Scientist: The target is a PIN domain-containing protein from Actinomycetota, with this sequence: MARLLLDSHVVKWWLDDHPMLGPATRELITESPDVVISVVTPWELGIKRALGKLSFPDGLVEEIEANGFSMLSISPAHAETAPNLAMHHCDPFDRMLVAQAQCEALTLVSADRQLLHYAVELSNARL

The binder is a nanobody, numbered sequentially along its chain, and starts as: QLQLVESGGGLVQPGGSLRLSCEASGFTVSNSRIGWYRQAPGKQRELVAFINYGGTTKYADSVKGRFTISRDNAKNTVYLQMNSLRPEDTAIYYCAKVRARRGRTPLESVDYWGKGTPVTVSS

Computed backbone of the complex, before any changes:
């Protein structure tokens, strides 16, 4: 059974019941006993809402936990791994997610095809 | 302090229209999920429509095509436009603040209920 790490867009789509989240991925998340959300997700989304670029529910961490998802903190190993990733992707939040997925042996759920360049199990969120 | 105040209910003839309003205070409707629920005498409270923080809407099958949920963020208010009303739509209508909960029923997902506004559809 795969342990899933959701990227920030997938978390937003899940909570919004958004059609961009594909039906196979929605079923995968619904049935998985081990769905993990990084602490970088509320950080990234909070910045984007402050800039007026998107919305999400108040009490985001409480929403995540109410869905039975686990929060993943940043460890020293994650923090050392992320900056040393090959420069295929510049976004520091996405680089941290890749590092966490590698370090923790998680399947990263994302629609970002740029992440295929990394040694990480990637599940296509559009499916 | 969180508050939801419903208004716009009343008596209307079959085929008529009503617009319900739900004015929120203590939180921002555009960062929230707001649902309209109804409870007919002797029945369980049921979800009628909801609008998610991102604007995604959902409707009960019994009201699709006749009811429209919308919001006005400047007024911090959510509306339920009810057209082509039928006697079966007679109920107390409640506005509610809702949280997504995996594996829970729509009723179990409500954080806060309004007091309700009665709607009667009768000749």
């Amino acid at each position: 059974m795969a342990r899933l790490l959701l990227d920030s867009h997938v978390v937003k789509w899940w909570l919004d019941d958004h059609p961009m989240l594909g039906p196979a991925t929605r079923e995968l998340i619904t049935e998985s006993p081990d769905v993990v959300i990084s602490v970088v997700t509320p950080w990234e989304l909070g910045i984007k809402r402050a800039l007026g670029k998107l919305s999400f529910p108040d009490g985001l961490v409480e929403e995540i936990e109410a869905n039975g998802f686990s929060m993943l903190s940043i460890s020293p190993a994650h923090a050392e791994t992320a900056p040393n990733l090959a420069m295929h992707h510049c976004d520091p939040f996405d680089r941290m997610l890749v590092a966490q997925a590698q370090c923790e042996a998680l399947t990263l759920v994302s629609a970002d095809r740029q992440l295929l360049h990394y040694a990480v199990e990637l599940s296509n969120a559009r499916l | 302090q969180l508050q939801l105040v419903e208004s716009g209910g009343g008596l209307v003839q079959p085929g008529g229209s009503l617009r319900l309003s739900c004015e929120a205070s203590g939180f921002t409707v555009s960062n929230s999920r707001i649902g309209w629920y109804r409870q007919a005498p002797g029945k369980q409270r049921e979800l009628v429509a909801f609008i998610n923080y991102g604007g995604t809407t959902k409707y009960a099958d019994s009201v699709k095509g006749r009811f429209t949920i919308s919001r006005d963020n400047a007024k911090n208010t959510v509306y339920l436009q009810m057209n082509s009303l039928r006697p079966e739509d007679t109920a107390i209508y409640y506005c509610a603040k809702v949280r997504a909960r995996r594996g829970r029923t729509p009723l179990e997902s409500v954080d806060y209920w309004g007091k309700g506004t009665p709607v009667t559809v009768s000749s």

Where does it sit?

Colleague: Its binding loops, CDR1 to CDR3, cover target helices and loops that mix acidic residues, such as Asp16 and Glu63, with hydrophobic ones, such as Leu15 and Phe56. All structures and binding changes here are computed predictions, not observations.

Scientist: That design is our first baseline. In CDR1, Asn31 hydrogen-bonds to target Arg49 and Asp58. In CDR2, Tyr53 bonds to target Lys12's backbone and rests against Leu15, Asp16, Ser55, Phe56 and Pro57. With Asn31Phe and Tyr53Trp, does the binder hold on any differently?

Colleague: Yes, its predicted hold is far weaker. No reliable pose emerges, but the larger rings may fit poorly and sacrifice hydrogen bonds.

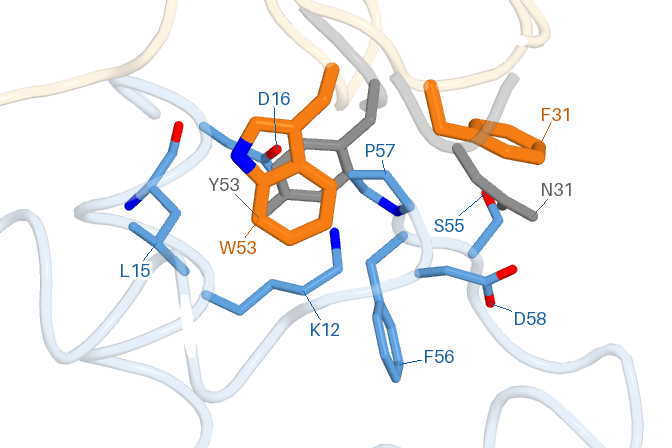
Tyr53Trp and Asn31Phe near target Leu15, Phe56 and Asp58, with old side chains gray, new ones orange and target residues blue. In every panel, a dashed line is a polar contact in that particular model; the description keeps to bonds found in a majority of the models.

Scientist: In CDR3, Arg99 forms salt bridges with target Glu62 and Glu63, and Ala100's backbone bonds to target Glu63 and Asn67. Is Arg99Leu with Ala100Thr worse at binding than the baseline?

Colleague: Yes, it is predicted to be worse. Its placement is uncertain, though leucine's inability to pair with acids is a plausible cause.

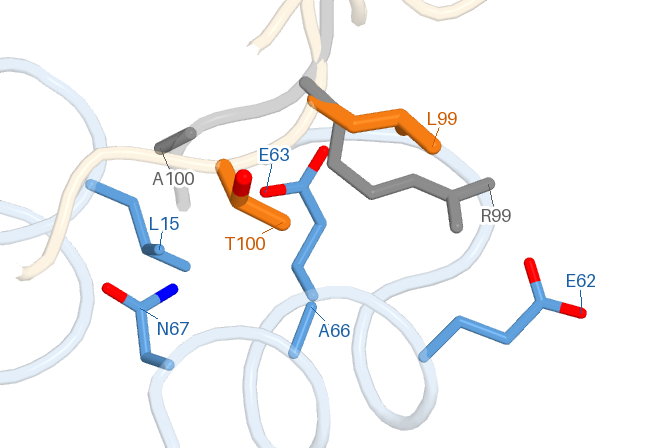
Ala100Thr and Arg99Leu near target Glu62, Glu63 and Asn67.

Scientist: CDR1's Arg33 bonds to target Leu15's backbone and pairs with Glu63, while CDR3's Arg101 grazes target Ala66 and Asn67. Does Arg33Val with Arg101His hold on as well as before?

Colleague: No, far less well in the prediction. The new contacts are unresolved, but losing two positive charges may hurt at this acidic site.

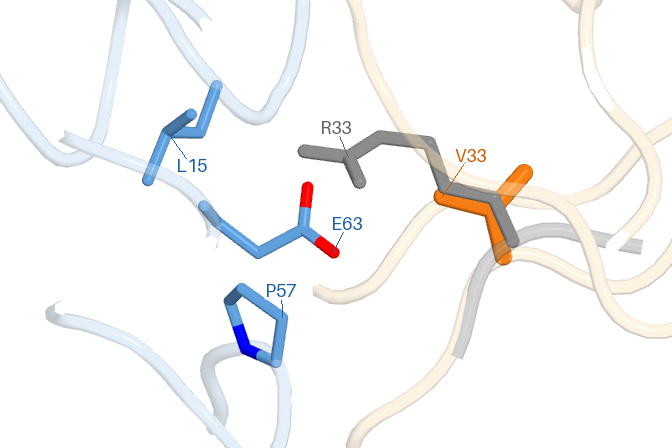
Arg33Val beside target Leu15, Pro57 and Glu63.

Scientist: CDR2's Thr56 bonds to target Asp16's backbone and side chain, and binder Asn31 meets target Arg49 and Asp58. How would Asn31Gly and Thr56Ser change engagement?

Colleague: They weaken predicted engagement. No clear pose shows why, though smaller side chains may fit less snugly.

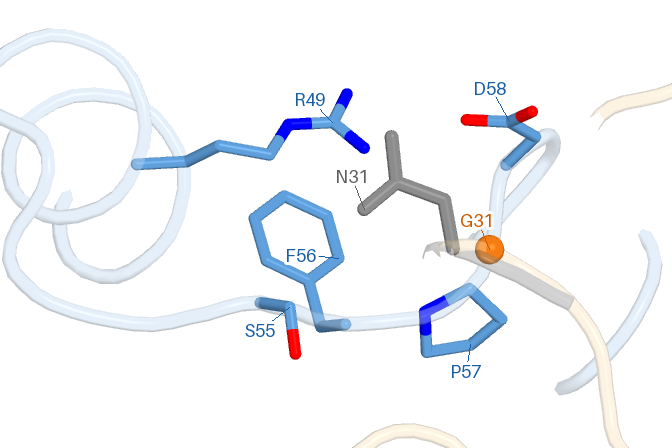
Asn31Gly near target Arg49 and Asp58.

Scientist: Arg33His alters target Glu63's partner, and Tyr53Met replaces the ring against target Phe56. Does the hold change?

Colleague: Yes, the computed hold drops sharply, with no dependable pose. Possibly the short, mostly neutral histidine cannot keep a salt bridge, while methionine lacks tyrosine's ring and hydroxyl.

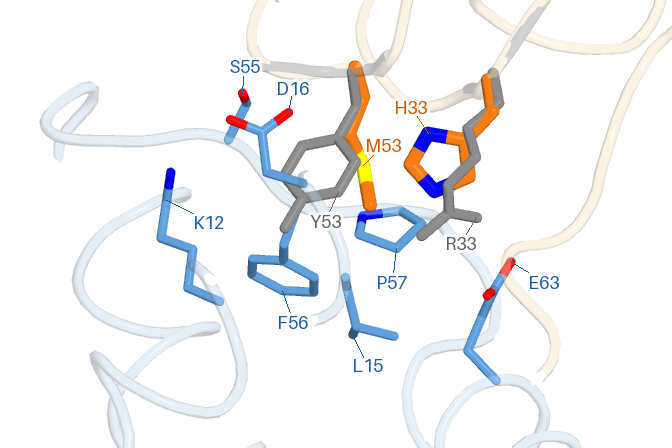
Tyr53Met and Arg33His overlaid on the baseline pose, near target Lys12, Phe56 and Glu63.

Scientist: In CDR2, Gly54's backbone bonds to target Asp16, while binder Arg99 pairs with the target's glutamates. Is Gly54Ser with Arg99Tyr worse than the baseline?

Colleague: Yes, predicted binding is far worse. The geometry is uncertain, but tyrosine removes a charge and serine may strain a turn suited to glycine.

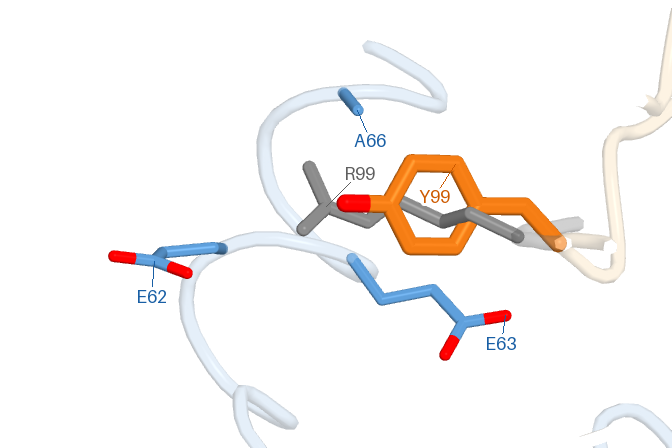
Arg99Tyr near target Glu62, Glu63 and Ala66.

Scientist: Arg33Val and Thr56Tyr change the partners of target Glu63 and Asp16, respectively. Does this variant hold on as well?

Colleague: No, it is expected to hold far less well and cannot be placed reliably. Valine offers no charge, and tyrosine may crowd target Asp16.

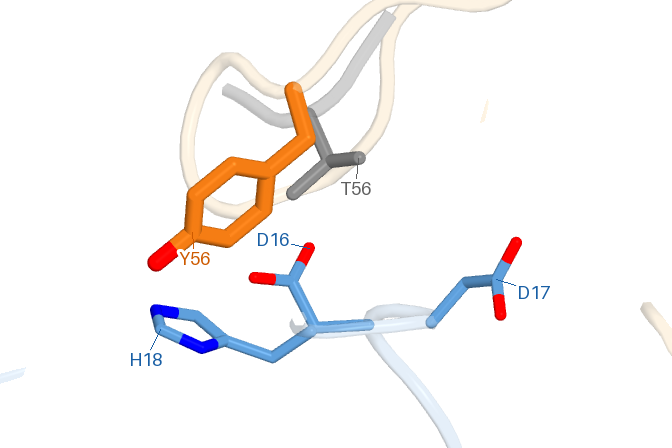
Thr56Tyr overlaid on the baseline pose, beside target Asp16, Asp17 and His18.

Scientist: CDR3's Arg102 bonds to the backbones of target Ile29 and Asn67 and leans on Phe69. How would Arg102Ser, with Arg33Ile opposite target Glu63, affect engagement?

Colleague: Modelled engagement weakens greatly. The pose is unsettled, but both replacements probably lack the reach and charge for arginine's contacts.

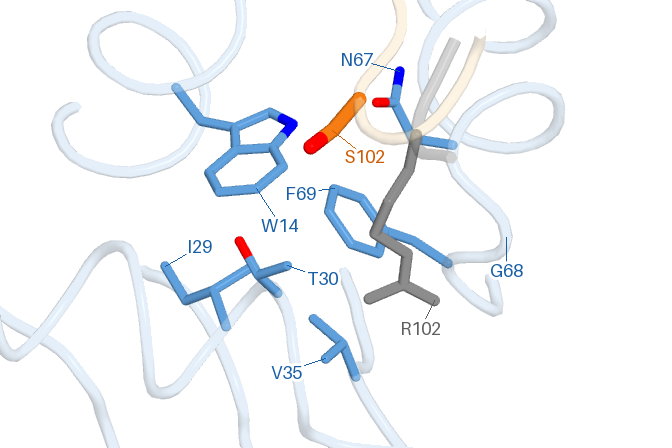
Arg102Ser overlaid on the baseline pose, near target Ile29, Asn67 and Phe69.

Scientist: Binder Asn31 lies against target Arg49, and binder Ala100 bonds to target Glu63 and Asn67. If we swap in Asn31Ala and Ala100Arg, does it hold differently?

Colleague: Yes, it is predicted to lose hold, and the pose is unclear. Losing the amide or accommodating arginine could each be responsible.

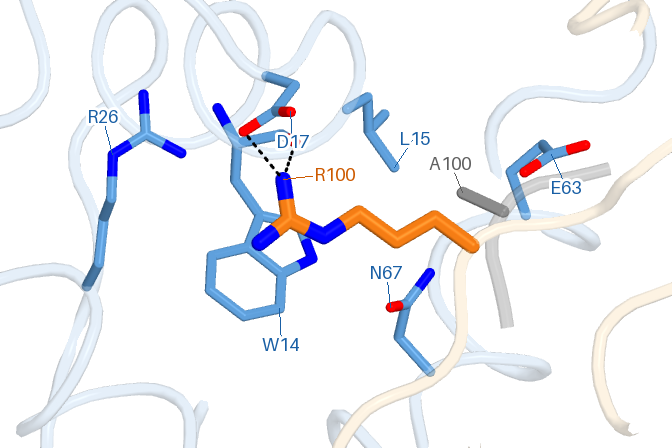
Ala100Arg near target Trp14, Asp17 and Asn67.

Scientist: Gly54Asn alters the turn touching target Asp16, and Arg102Glu the side chain reaching target Ile29 and Asn67. Is that worse than the baseline?

Colleague: Yes, computed binding is worse. No trustworthy pose results, but glutamate cannot donate hydrogen bonds to backbone carbonyls, and asparagine may disturb the turn.

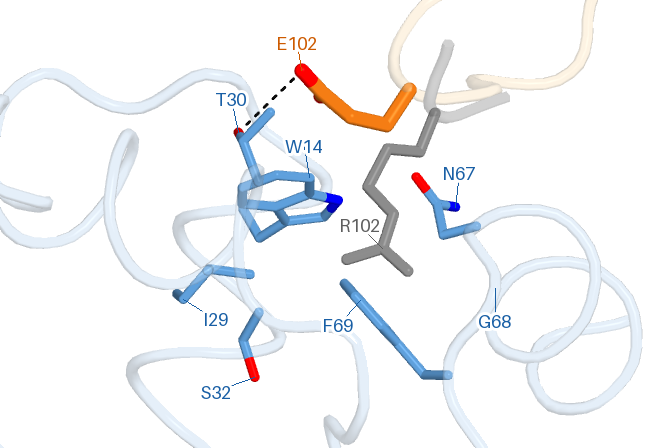
Arg102Glu near target Ile29, Asn67 and Phe69.

Scientist: CDR2's Asn52 bonds to the backbones of target Leu15 and Asp16, and binder Arg33 also reaches that leucine. Does Arg33Tyr with Asn52Pro still hold as well?

Colleague: No, its expected hold is much poorer, with no convincing placement. Proline donates no hydrogen bonds and may distort the loop, while tyrosine cannot replace a salt bridge.

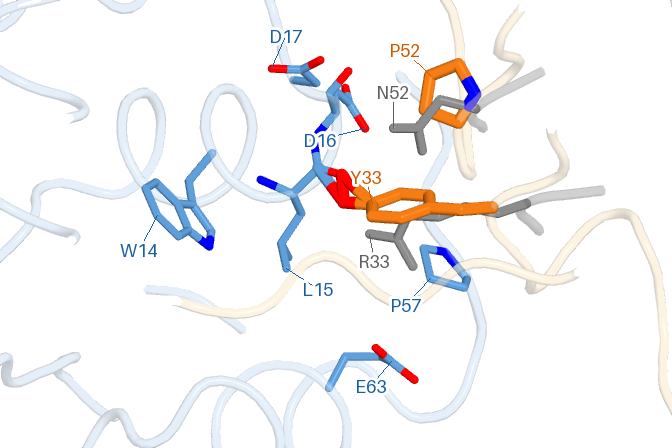
Arg33Tyr and Asn52Pro near target Leu15, Asp16 and Glu63.

Scientist: Binder Tyr53 nestles against target Leu15 and Phe56, while binder Arg101 only brushes target Ala66 and Asn67. How would Tyr53Arg and Arg101Tyr change engagement?

Colleague: Predicted engagement falls steeply. The contacts are uncertain, but a flexible, charged arginine may suit that partly hydrophobic patch poorly.

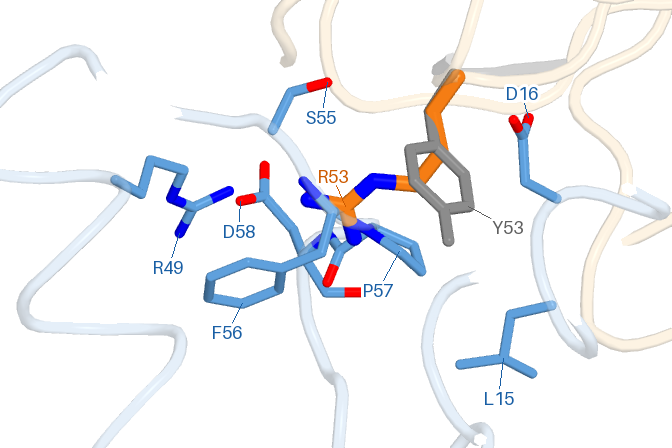
Tyr53Arg overlaid on the baseline pose, near target Leu15, Phe56 and Pro57.

Scientist: CDR1's Ser32 has no lasting target contact, and binder Ala100 uses only its backbone to bond with target Glu63 and Asn67. With Ser32Asn and Ala100Lys, is the hold any different?

Colleague: Yes, it is predicted to hold better, and this becomes the baseline. Lys100 keeps the bond to target Asn67, lies along Trp14, bonds to its backbone and forms a salt bridge with Asp17. Binder Asn32 just grazes target Asp58.

Binder Arg33 switches from target Glu63 to Asp17, and binder Asn52 bonds to that aspartate too, both releasing target Leu15's backbone. Binder Arg99 now touches target Ala66. The network around target Asp17 plausibly explains the gain, though neither substitution is tried alone.

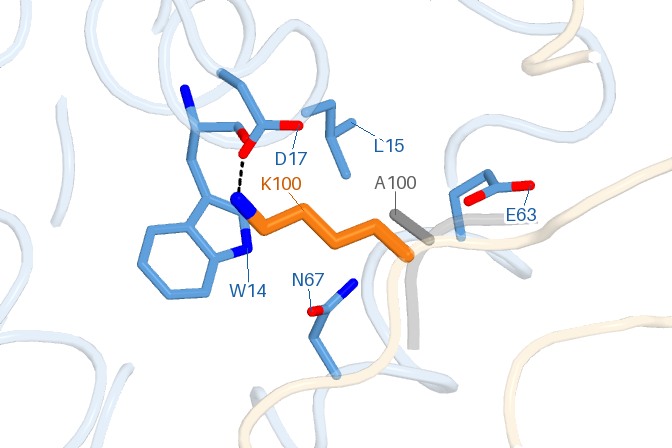
Ala100Lys near target Trp14, Asp17 and Asn67.

Scientist: Neither Ile34 in CDR1 nor Val98 in CDR3 touches the target consistently. Is Ile34Val with Val98Thr worse than this baseline?

Colleague: No, predicted binding is better, so both are carried forward. Neither new residue makes steady contact, and binder Arg99 loses its bridge to target Glu62 and its packing against Ala66. The contacts don't explain the gain; perhaps the loops are better supported.

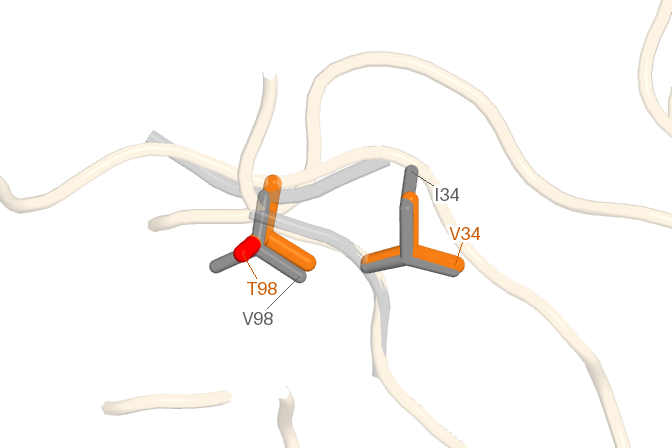
Ile34Val and Val98Thr, with no target residue close enough to draw.

Scientist: Binder Asn52 now bonds to target Asp16's backbone and to Asp17, which CDR2's Lys58 also rests against. Does Asn52Gln with Lys58Phe hold as well?

Colleague: No, the modelled hold is far weaker. Gln52 still bonds to target Asp17, but its backbone partner shifts from Asp16 to Leu15. Binder Phe58 makes no lasting contact, and binder Arg33 loses its salt bridge. The likely cost is less positive charge around target Asp17.

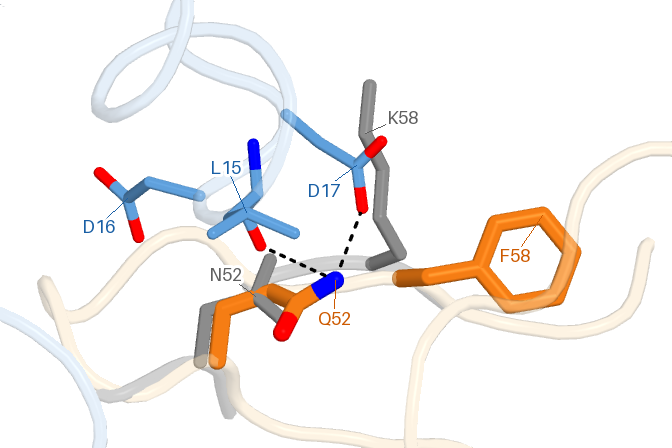
Asn52Gln and Lys58Phe near target Leu15, Asp16 and Asp17.

Scientist: CDR2's Gly55 skims target Asp16, and binder Lys100 engages target Trp14, Asp17 and Asn67. How would Gly55Asn and Lys100Glu change engagement?

Colleague: They greatly weaken computed engagement. No firm pose emerges, but glutamate would probably repel target Asp17, and losing glycine may add strain.

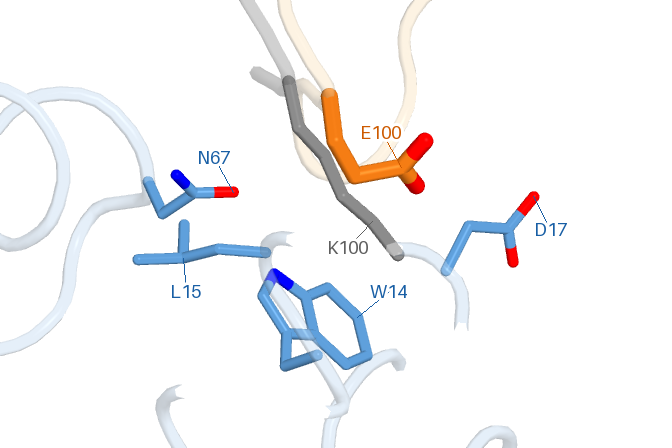
Lys100Glu near target Trp14, Asp17 and Asn67.

Scientist: Binder Tyr53 still bonds to target Lys12's backbone, and binder Thr56 touches target Asp16 and Asp17. With Tyr53Trp and Thr56Lys, does the hold differ?

Colleague: Yes, the predicted hold is much weaker, and the placement doubtful. Tryptophan may be too bulky, and lysine, despite its charge, may miss threonine's short-range hydrogen bonds.

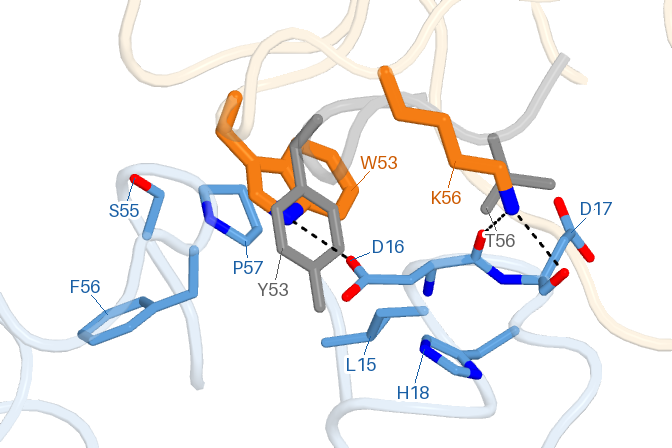
Tyr53Trp and Thr56Lys near target Asp16, Asp17 and Phe56.

Scientist: Binder Asn31 now bonds to target Asp58 through backbone and side chain, while binder Tyr53 covers target Leu15 and Phe56. Is Asn31Arg with Tyr53Leu worse than the baseline?

Colleague: Yes, far worse in the prediction, with no reliable pose. Arginine may overshoot target Asp58 or repel Arg49, and leucine lacks the ring and hydroxyl.

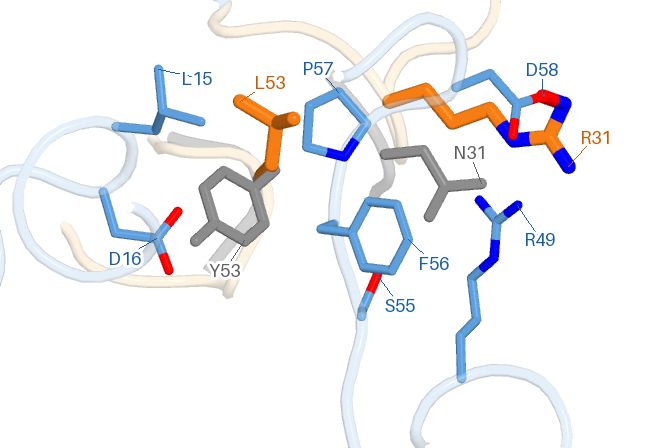
Tyr53Leu and Asn31Arg near target Arg49, Phe56 and Asp58.

Scientist: Which design is best overall?

Colleague: The one carrying Ser32Asn, Ile34Val, Val98Thr and Ala100Lys. Its predicted binding is far better than the start's, with moderate confidence in the interface. Its sequence is: QLQLVESGGGLVQPGGSLRLSCEASGFTVSNNRVGWYRQAPGKQRELVAFINYGGTTKYADSVKGRFTISRDNAKNTVYLQMNSLRPEDTAIYYCAKTRKRRGRTPLESVDYWGKGTPVTVSS

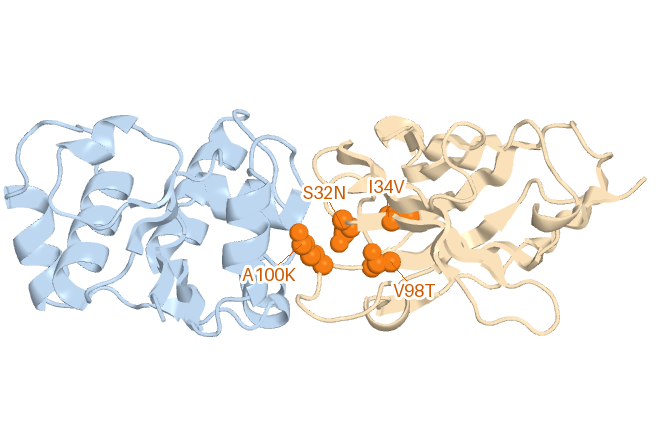
The final complex, with the target pale blue, the binder pale orange and side chains that differ from the start as orange spheres.

Scientist: What does this target want from a binder?

Colleague: The predictions favor well-placed positive charges and hydrogen-bond donors: binder Arg33, Lys58 and Lys100 around target Asp17, binder Arg99 at target Glu63, and binder Arg102 reaching the backbones of target Ile29 and Asn67. They favor compact residues elsewhere, with binder Asn31 and Asn32 at target Asp58, and binder Asn52, Gly54 and Thr56 around target Asp16. Binder Tyr53 supplies a ring for packing and a hydroxyl for bonding, while Val34 and Thr98 may help indirectly.

They argue against stripping those charges, putting acids at binder positions 100 or 102, enlarging the compact CDR2 residues or replacing Tyr53. Every trial pairs two substitutions, so each single-position preference remains an inference.